# Reading an antibody interface with the archaeal protein GX369_00725

The target is UPF0235 protein GX369_00725, from Archaea.

Target sequence: MALSTVLRTVQGGTEIDIMVTPNAKEPSIGEVDEWRHRLAIKVRAVPSEGRANREVCKLLQDILGQKVEILRGALDRHKTIMVPLEEDEVREKLEEALAQRR

Starting antibody Fv, numbered sequentially along each chain: VH: QVQLQQSGPRLVRPSQTLSLTCAISGDSSSGIIIFWSWIRQSPSRGLEWLGRTLVKGERKNEYAVSVKSRITVNPDTSRNQFTLQLNSVTPEDTALYYCARSSLRRGKGAFQYWGQGTLVTVSS VL: QSALTQPASVSGSPGQSITISCTGTSSFSERHFLVTWYQQHPDKAPKVLLYYNSNRPSGVSSRFSGSKSGNTASLTISGLQAEDQADYHCSSVGKGLREVFGGGTKLTVL

Predicted starting complex, target first:
Amino acid sequence: MALSTVLRTVQGGTEIDIMVTPNAKEPSIGEVDEWRHRLAIKVRAVPSEGRANREVCKLLQDILGQKVEILRGALDRHKTIMVPLEEDEVREKLEEALAQRR
Amino acid sequence: QVQLQQSGPRLVRPSQTLSLTCAISGDSSSGIIIFWSWIRQSPSRGLEWLGRTLVKGERKNEYAVSVKSRITVNPDTSRNQFTLQLNSVTPEDTALYYCARSSLRRGKGAFQYWGQGTLVTVSS
Amino acid sequence: QSALTQPASVSGSPGQSITISCTGTSSFSERHFLVTWYQQHPDKAPKVLLYYNSNRPSGVSSRFSGSKSGNTASLTISGLQAEDQADYHCSSVGKGLREVFGGGTKLTVL
């Protein structure tokens, strides 16, 4: 349910609204922020540098199996990600990741 | 500026393969998710999207259900061009064929750049 | 038939406002109905007028505006001019991220 508030189907793919938390021990996805309608993503790097963006994109690529792109918020902790996958597929893969796949 | 130039034959016999090429120039966009598509237009059916290929990322082609069994879109990113192959054509495939380019940035999945169009007639 | 329905033709006089509709079948339902509008003059490729229902690309006149209610998107052309005489197409995304075009609307300026 909560994931549907952070996903948006557009022509050619799905937008994902995220918020980035820096200085984590490991990159990971977290819960949806119900107020902001954003998926929490933790990264090791400081968010104002390209390194944080690379960590976000790599984490999401590993989860989704497809290259992603930052559409908005490259210098902000609130970012919008684009992936060329159908919304239901994105939701399924994110749910699998949240269910603690090992 | 991005420009798309089409080439290919204008007359194809029924049962043969229709092949068209689209060359893209002036596209300096790297790191953006880009699609290259084929779209056709006929008086009876209007505009009809046929399929696309993802230029970057893992291989991903999508095709319209109506042509899925007969269509192939082949990218050649080293030459910045792509082809349409449509097998087993019939007179119903007679149309004006366009190539087009779109990107996913900020909801701009729209077909912003189009080729000049190639009128292909399928006739014996 | 197309999953996006447009009227076949619309007409108006210079200076008037006209509206062209694009209605999706129930397969497009509600929260994800996003429409792109194209203008096409004879012997030319289509040109984007609006994307995301109402967003205008740079270089497109503010006389073109768009809106959406439920599964119906509308293109409004205000201050109609002779050069607006053209074909108008809507498009959206269906299942499998497949693109769908409406049947097109021929606008005649009288």

All structures and binding changes described here are computed predictions, not laboratory measurements.

## The heavy-chain loops beside target K67 and E69

What does heavy-chain K56->N do in CDR-H2?

Prediction: The substitution is favored by the calculation. Both side chains only graze target K67, but asparagine removes a positive charge near that lysine, which may ease repulsion. Nearby, the heavy-chain G31 backbone gains a hydrogen bond to target K67 and heavy-chain E58 settles against target Q66, while heavy-chain I33 loses contact with target V68. This design becomes the current lead.

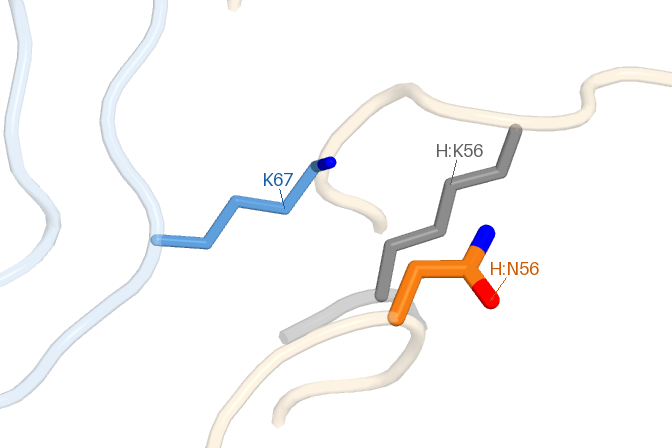
Heavy-chain K56->N beside target K67, with the old side chain in gray, the new one in orange and the target in blue. Here and below, any dashes link polar atoms that lie close in one sampled model; some don't hold up in repeat predictions, and the text doesn't count them.

How does heavy-chain I33->D fare in CDR-H1?

Prediction: It is expected to hurt badly. Isoleucine lies against target K67, E69 and P84, and its backbone hydrogen-bonds to E69. With aspartate, the antibody cannot be placed reliably on the target. A likely reason is that a nonpolar contact gives way to a negative charge beside target E69. Isoleucine stays.

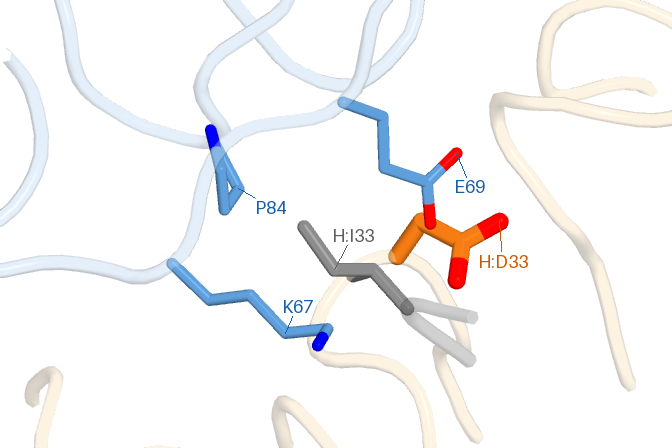
Heavy-chain I33->D laid onto the earlier design's pose, with target K67, E69 and P84.

## The light-chain face

What happens with light-chain L97->F in CDR-L3?

Prediction: Predicted affinity is lower. Leucine bridges two target loops, touching G12 and G13 in one and L85 and E86 in the other. Phenylalanine keeps the glycines but trades L85 and E86 for P84, suggesting that the ring fits this space less well. A new salt bridge from heavy-chain K60 to target E89 does not compensate, and leucine is retained.

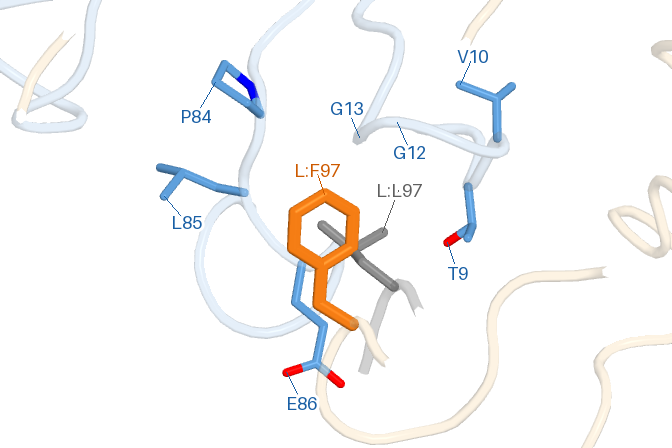
Light-chain L97->F among target G12, G13, P84, L85 and E86.

What about heavy-chain I32->S + light-chain H32->D + light-chain E99->Q?

Prediction: The combination is predicted to be advantageous. In CDR-L3, Q99 keeps glutamate's hydrogen bond to target Q11, rests against that residue and also bonds to its backbone, plausibly because an amide can donate hydrogen bonds as well as accept them. In CDR-L1, D32 contacts target R8 as histidine did, though it sits near the like charge of target E87. In CDR-H1, position 32 only brushes target K67 and E69 either way.

Heavy-chain R52 also gains a hydrogen bond to the target Q11 backbone, and heavy-chain L104 meets target E69. No single substitution can take the credit, and all three enter the current lead.

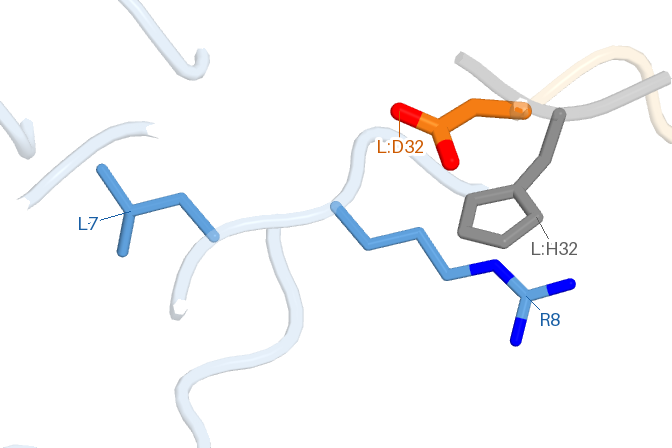
Light-chain H32->D beside target L7 and R8.

Does light-chain S91->T in CDR-L3 make a difference?

Prediction: It is predicted to be tolerated, with little change. Serine and threonine both make only marginal contact with target Q11, so the extra methyl group seems to have little to offer. Heavy-chain R52 loses its bond to the target Q11 backbone at no evident cost. The current lead keeps serine.

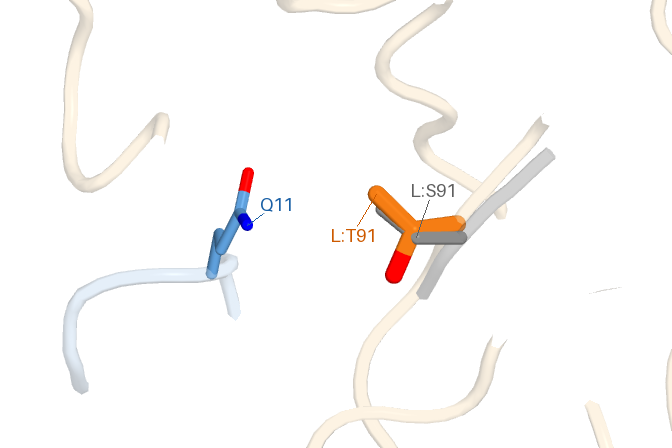
Light-chain S91->T near target Q11.

How does light-chain L34->K play out in CDR-L1?

Prediction: It is expected to help. Leucine rests on target R8 and V10, whereas lysine just skims target T9. The benefit may arise in CDR-H3, where heavy-chain K108 now contacts target V10 and forms backbone-to-backbone hydrogen bonds with target Q11 and G12. That apparently outweighs the contacts lost between heavy-chain R52 and target Q11, heavy-chain L104 and target E69, and light-chain D32 and target R8. The lysine is carried forward.

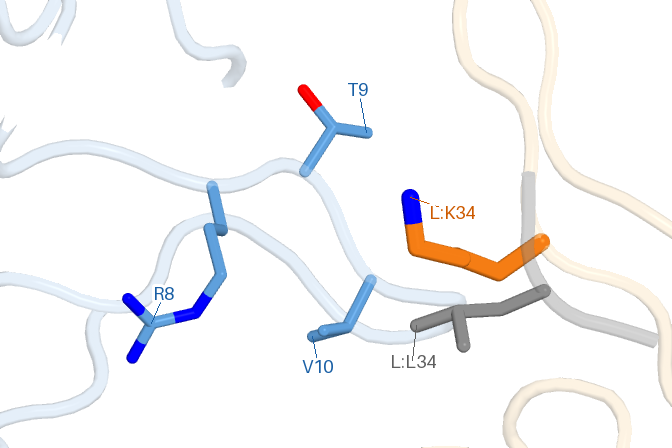
Light-chain L34->K alongside target R8, T9 and V10.

## CDR-H3 and CDR-L3 around the target's Q11 loop

What follows from heavy-chain G109->N in CDR-H3?

Prediction: The calculation strongly disfavors it. Glycine scarcely meets target Q11 and G12, while asparagine presses against both. Neighboring heavy-chain K108 loses its contact with target V10 and its backbone bond to Q11, and heavy-chain R105 loses its bond to the target I70 backbone. Although light-chain Y52 gains a hydrogen bond to target E15, a side chain here appears to disturb the seating of CDR-H3. Glycine stays.

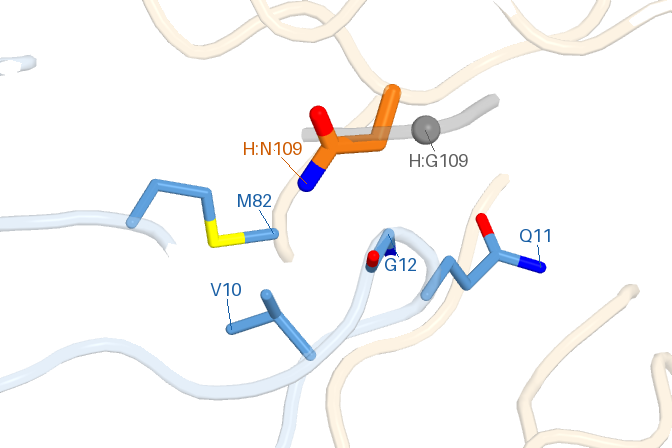
Heavy-chain G109->N with target V10, Q11, G12 and M82.

What does light-chain L97->R do?

Prediction: Predicted affinity is much lower. In the current lead, this leucine nestles against target G13, L85 and E86. Arginine might seem a natural partner for E86, but the design yields no trustworthy bound arrangement. Together with the phenylalanine result, this suggests a site suited to a moderately sized aliphatic side chain. The substitution is dropped.

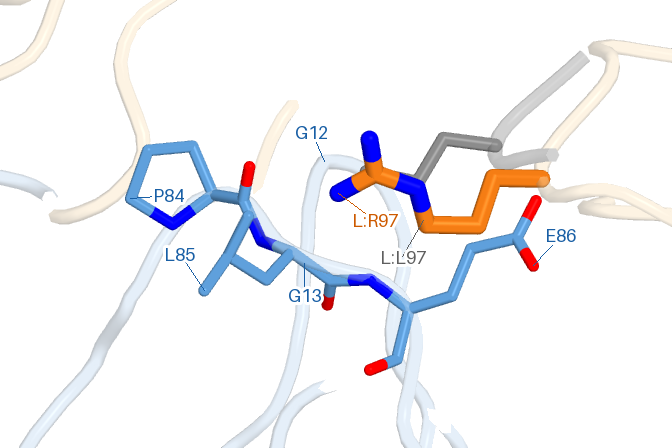
Light-chain L97->R with target G12, G13, P84, L85 and E86.

And light-chain S91->G?

Prediction: Computed affinity is about the same. Serine hydrogen-bonds to target Q11 in the current lead, and glycine makes no lasting contact. The light-chain S92 backbone also lets go of target Q11, while heavy-chain R105 gains contact with target M82. The lost bonds seem dispensable, perhaps because other residues also hold Q11. The current lead is unchanged.

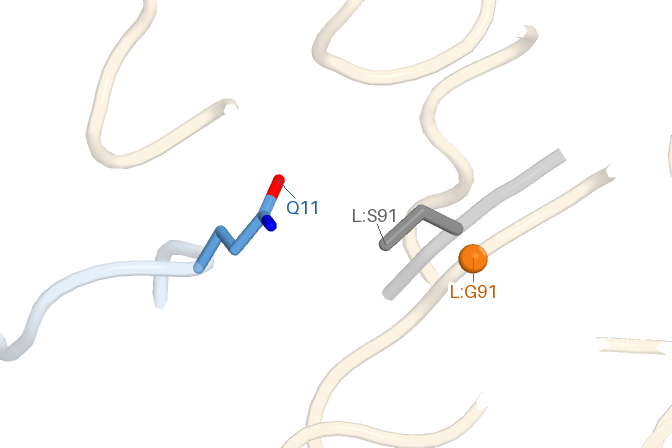
Light-chain S91->G near target Q11.

## Backbone contacts with target K67 and E86

How does heavy-chain G31->Q fare in CDR-H1?

Prediction: The calculation is indifferent to it. Either residue hydrogen-bonds to target K67 through its backbone, so the side chain probably matters little. Glycine is kept.

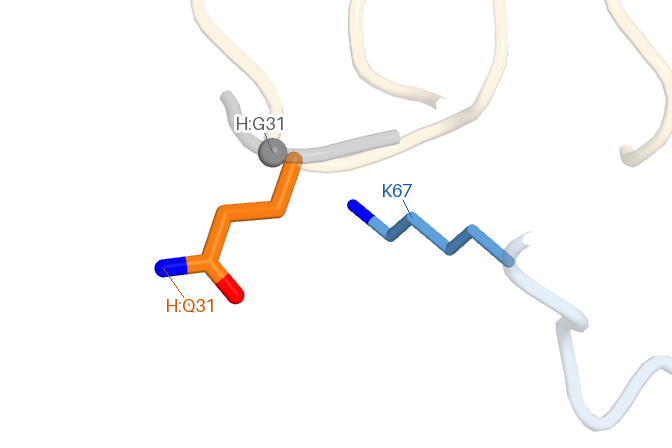
Heavy-chain G31->Q beside target K67.

How does light-chain G96->K fare in CDR-L3?

Prediction: Predicted affinity is higher. The backbone hydrogen bond to target E86 persists, and lysine forms no salt bridge of its own. Its positive charge may nevertheless suit the acidic stretch of target E86, E87 and E89. Elsewhere, heavy-chain R59 gains a salt bridge to target E89, heavy-chain R105 reaches target M82, and light-chain K34 bonds to the target T9 backbone, while heavy-chain K60 leaves target L85. This design becomes the current lead.

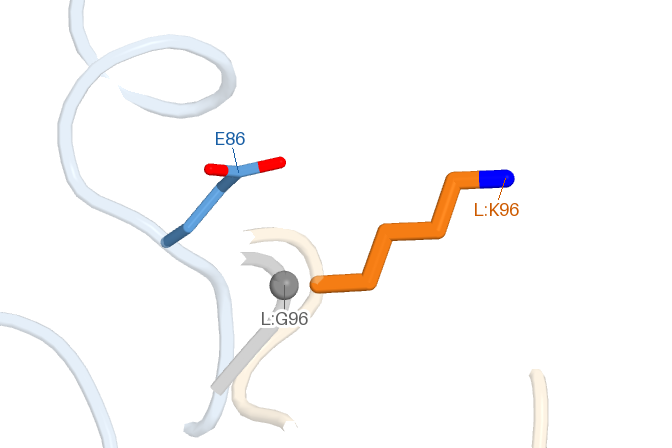
Light-chain G96->K beside target E86.

## CDR-L1 and its partner loops

What comes of heavy-chain G109->E + light-chain R31->G + light-chain D32->N?

Prediction: The set is disfavored by the calculation. Light-chain R31 ordinarily bonds to the backbone of target S4 and L7 and forms a salt bridge with target E87, despite lying near target R91. Light-chain D32 rests on target T9. None of the three new residues holds a stable contact, and heavy-chain K108 loses its backbone bonds to target Q11 and G12.

Added packing by heavy-chain L104 and light-chain Q99 does not make up the difference. The cost could come from either chain, and the design is set aside.

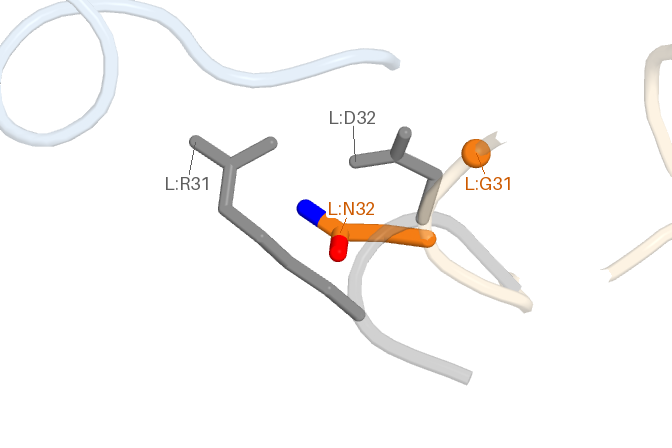
Light-chain R31->G + D32->N, with the old binder laid onto the new pose and no target residue close enough to draw.

What about heavy-chain I33->R + light-chain R31->N + light-chain L97->R?

Prediction: This combination is predicted to be very damaging. It replaces the nonpolar heavy-chain I33 and light-chain L97, which both touch target P84, along with the arginine that pairs with target E87. No dependable complex emerges, so new contacts cannot be read. Light-chain L97->R is strongly disfavored alone and may be explanation enough. None of these substitutions is kept.

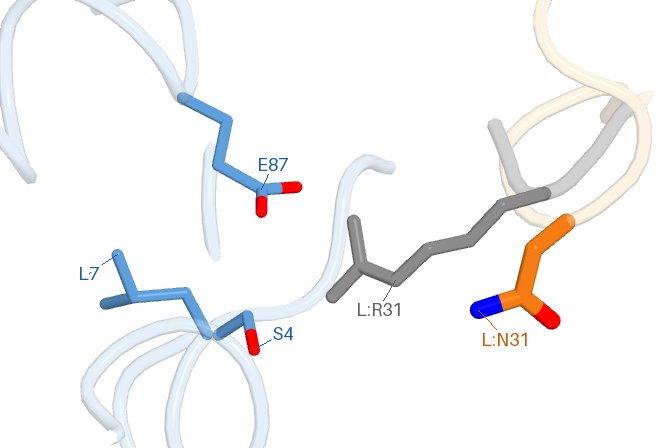
Light-chain R31->N laid onto the earlier design's pose, with target S4, L7 and E87.

## The heavy-chain face around target Q66, E69 and P84

Does heavy-chain E58->I in CDR-H2 change things?

Prediction: It is expected to be neutral. Isoleucine preserves both the packing against target Q66 and the backbone hydrogen bond to it, and adds contact with target Q61. The negative charge therefore seems unnecessary, but the extra contact brings no clear gain. Glutamate remains.

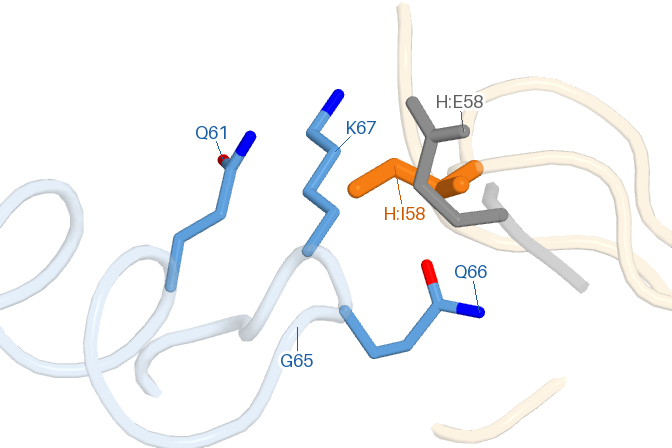
Heavy-chain E58->I with target Q61, G65, Q66 and K67.

What happens with heavy-chain R105->F + light-chain D32->S + light-chain V93->L?

Prediction: Modelled affinity falls sharply. In CDR-H3, R105 forms a salt bridge with target E69, bonds to the target I70 backbone and leans on target M82. Light-chain D32 and V93 touch target T9 and Q11, respectively. The altered antibody has no reliably predicted position. Phenylalanine cannot supply arginine's polar interactions, which makes it a plausible culprit, though its effect is not isolated. The current lead stands.

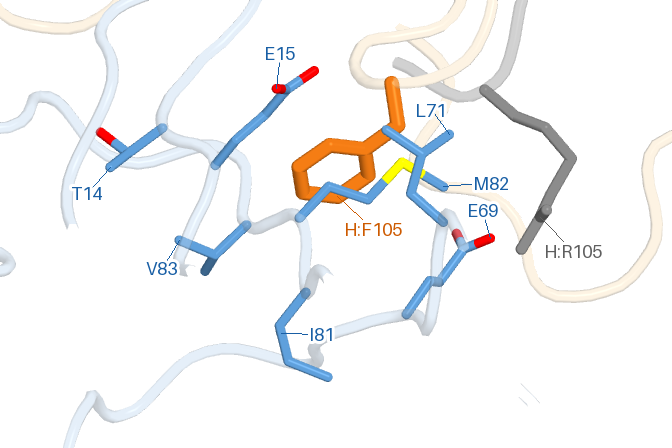
Heavy-chain R105->F laid onto the earlier design's pose, with target residues including E15, E69, L71 and M82.

What does heavy-chain L54->F do in CDR-H2?

Prediction: It is expected to hurt considerably. Both residues contact target P84, but the surroundings change. Heavy-chain F35 loses target G12, heavy-chain E58 loses its backbone bond to target Q66, and heavy-chain R59 loses its salt bridge to target E89. New hydrogen bonds join heavy-chain S32 and N56 to target E69 and Q66, respectively. The larger ring may be nudging the heavy chain into a poorer fit, and leucine stays.

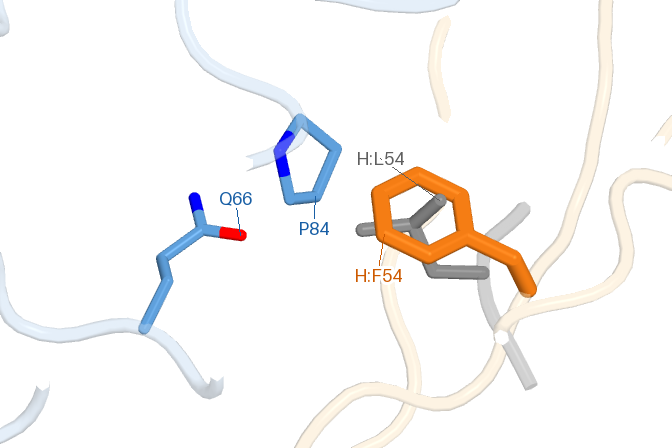
Heavy-chain L54->F with target Q66 and P84.

## CDR-L2 and target V10

How does light-chain Y52->I play out?

Prediction: It is predicted to be tolerated, without a clear gain. Isoleucine covers target V10 as tyrosine does, so an aromatic ring appears optional. Heavy-chain contacts reshuffle: L104 trades target V83 for E69, K108 packs against target E15, G31 loses its bond to target K67, and R105 leaves target M82. Tyrosine is retained.

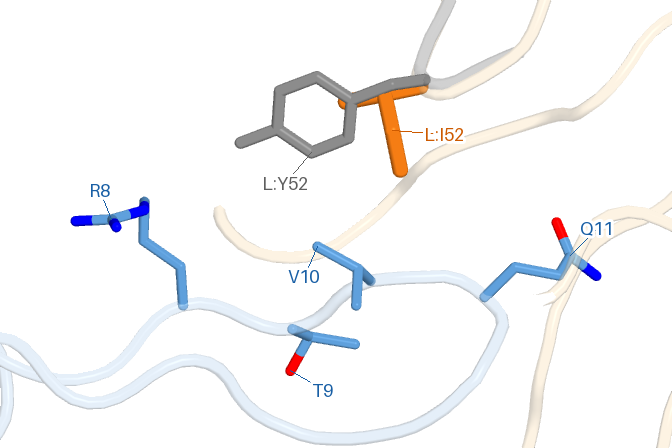
Light-chain Y52->I alongside target R8, T9, V10 and Q11.

## The whole interface

The best design overall carries heavy-chain I32->S + K56->N and light-chain H32->D + L34->K + G96->K + E99->Q. Its predicted affinity is far higher than that of the starting antibody, and its interface is modelled with confidence.

Its sequence is: VH: QVQLQQSGPRLVRPSQTLSLTCAISGDSSSGSIIFWSWIRQSPSRGLEWLGRTLVNGERKNEYAVSVKSRITVNPDTSRNQFTLQLNSVTPEDTALYYCARSSLRRGKGAFQYWGQGTLVTVSS VL: QSALTQPASVSGSPGQSITISCTGTSSFSERDFKVTWYQQHPDKAPKVLLYYNSNRPSGVSSRFSGSKSGNTASLTISGLQAEDQADYHCSSVGKKLRQVFGGGTKLTVL

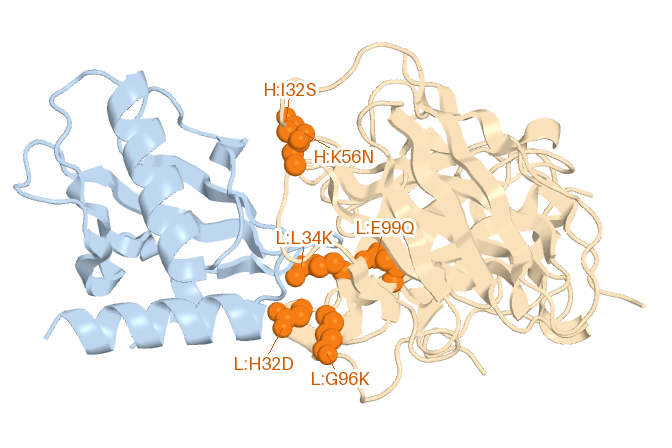
The whole final complex, with the target in pale blue, the antibody in pale orange and side chains that differ from the start as orange spheres.

The predictions favor a closely fitted nonpolar center around target G12, G13 and P84, supplied by heavy-chain I33, F35, L54 and L104 and light-chain L97. Where these positions are varied, the branched aliphatic residue does best. The target's Q11 loop calls for hydrogen-bonding partners, including light-chain T36 and Q99 and the backbone of heavy-chain K108, with glycine next door at heavy-chain 109.

Around that center, the favored design meets target E69, E87 and E89 with heavy-chain R105, light-chain R31 and heavy-chain R59, respectively, although none of these arginines is tested alone. Lysine is preferred at light-chain 34 and 96, and asparagine over lysine at heavy-chain 56, near target K67. Heavy-chain 31 and 58 and light-chain 52 and 91 accept the alternatives tried.

The predictions argue against charge at heavy-chain 33 or light-chain 97, an aromatic ring at heavy-chain 54 or light-chain 97, and added bulk at heavy-chain 109.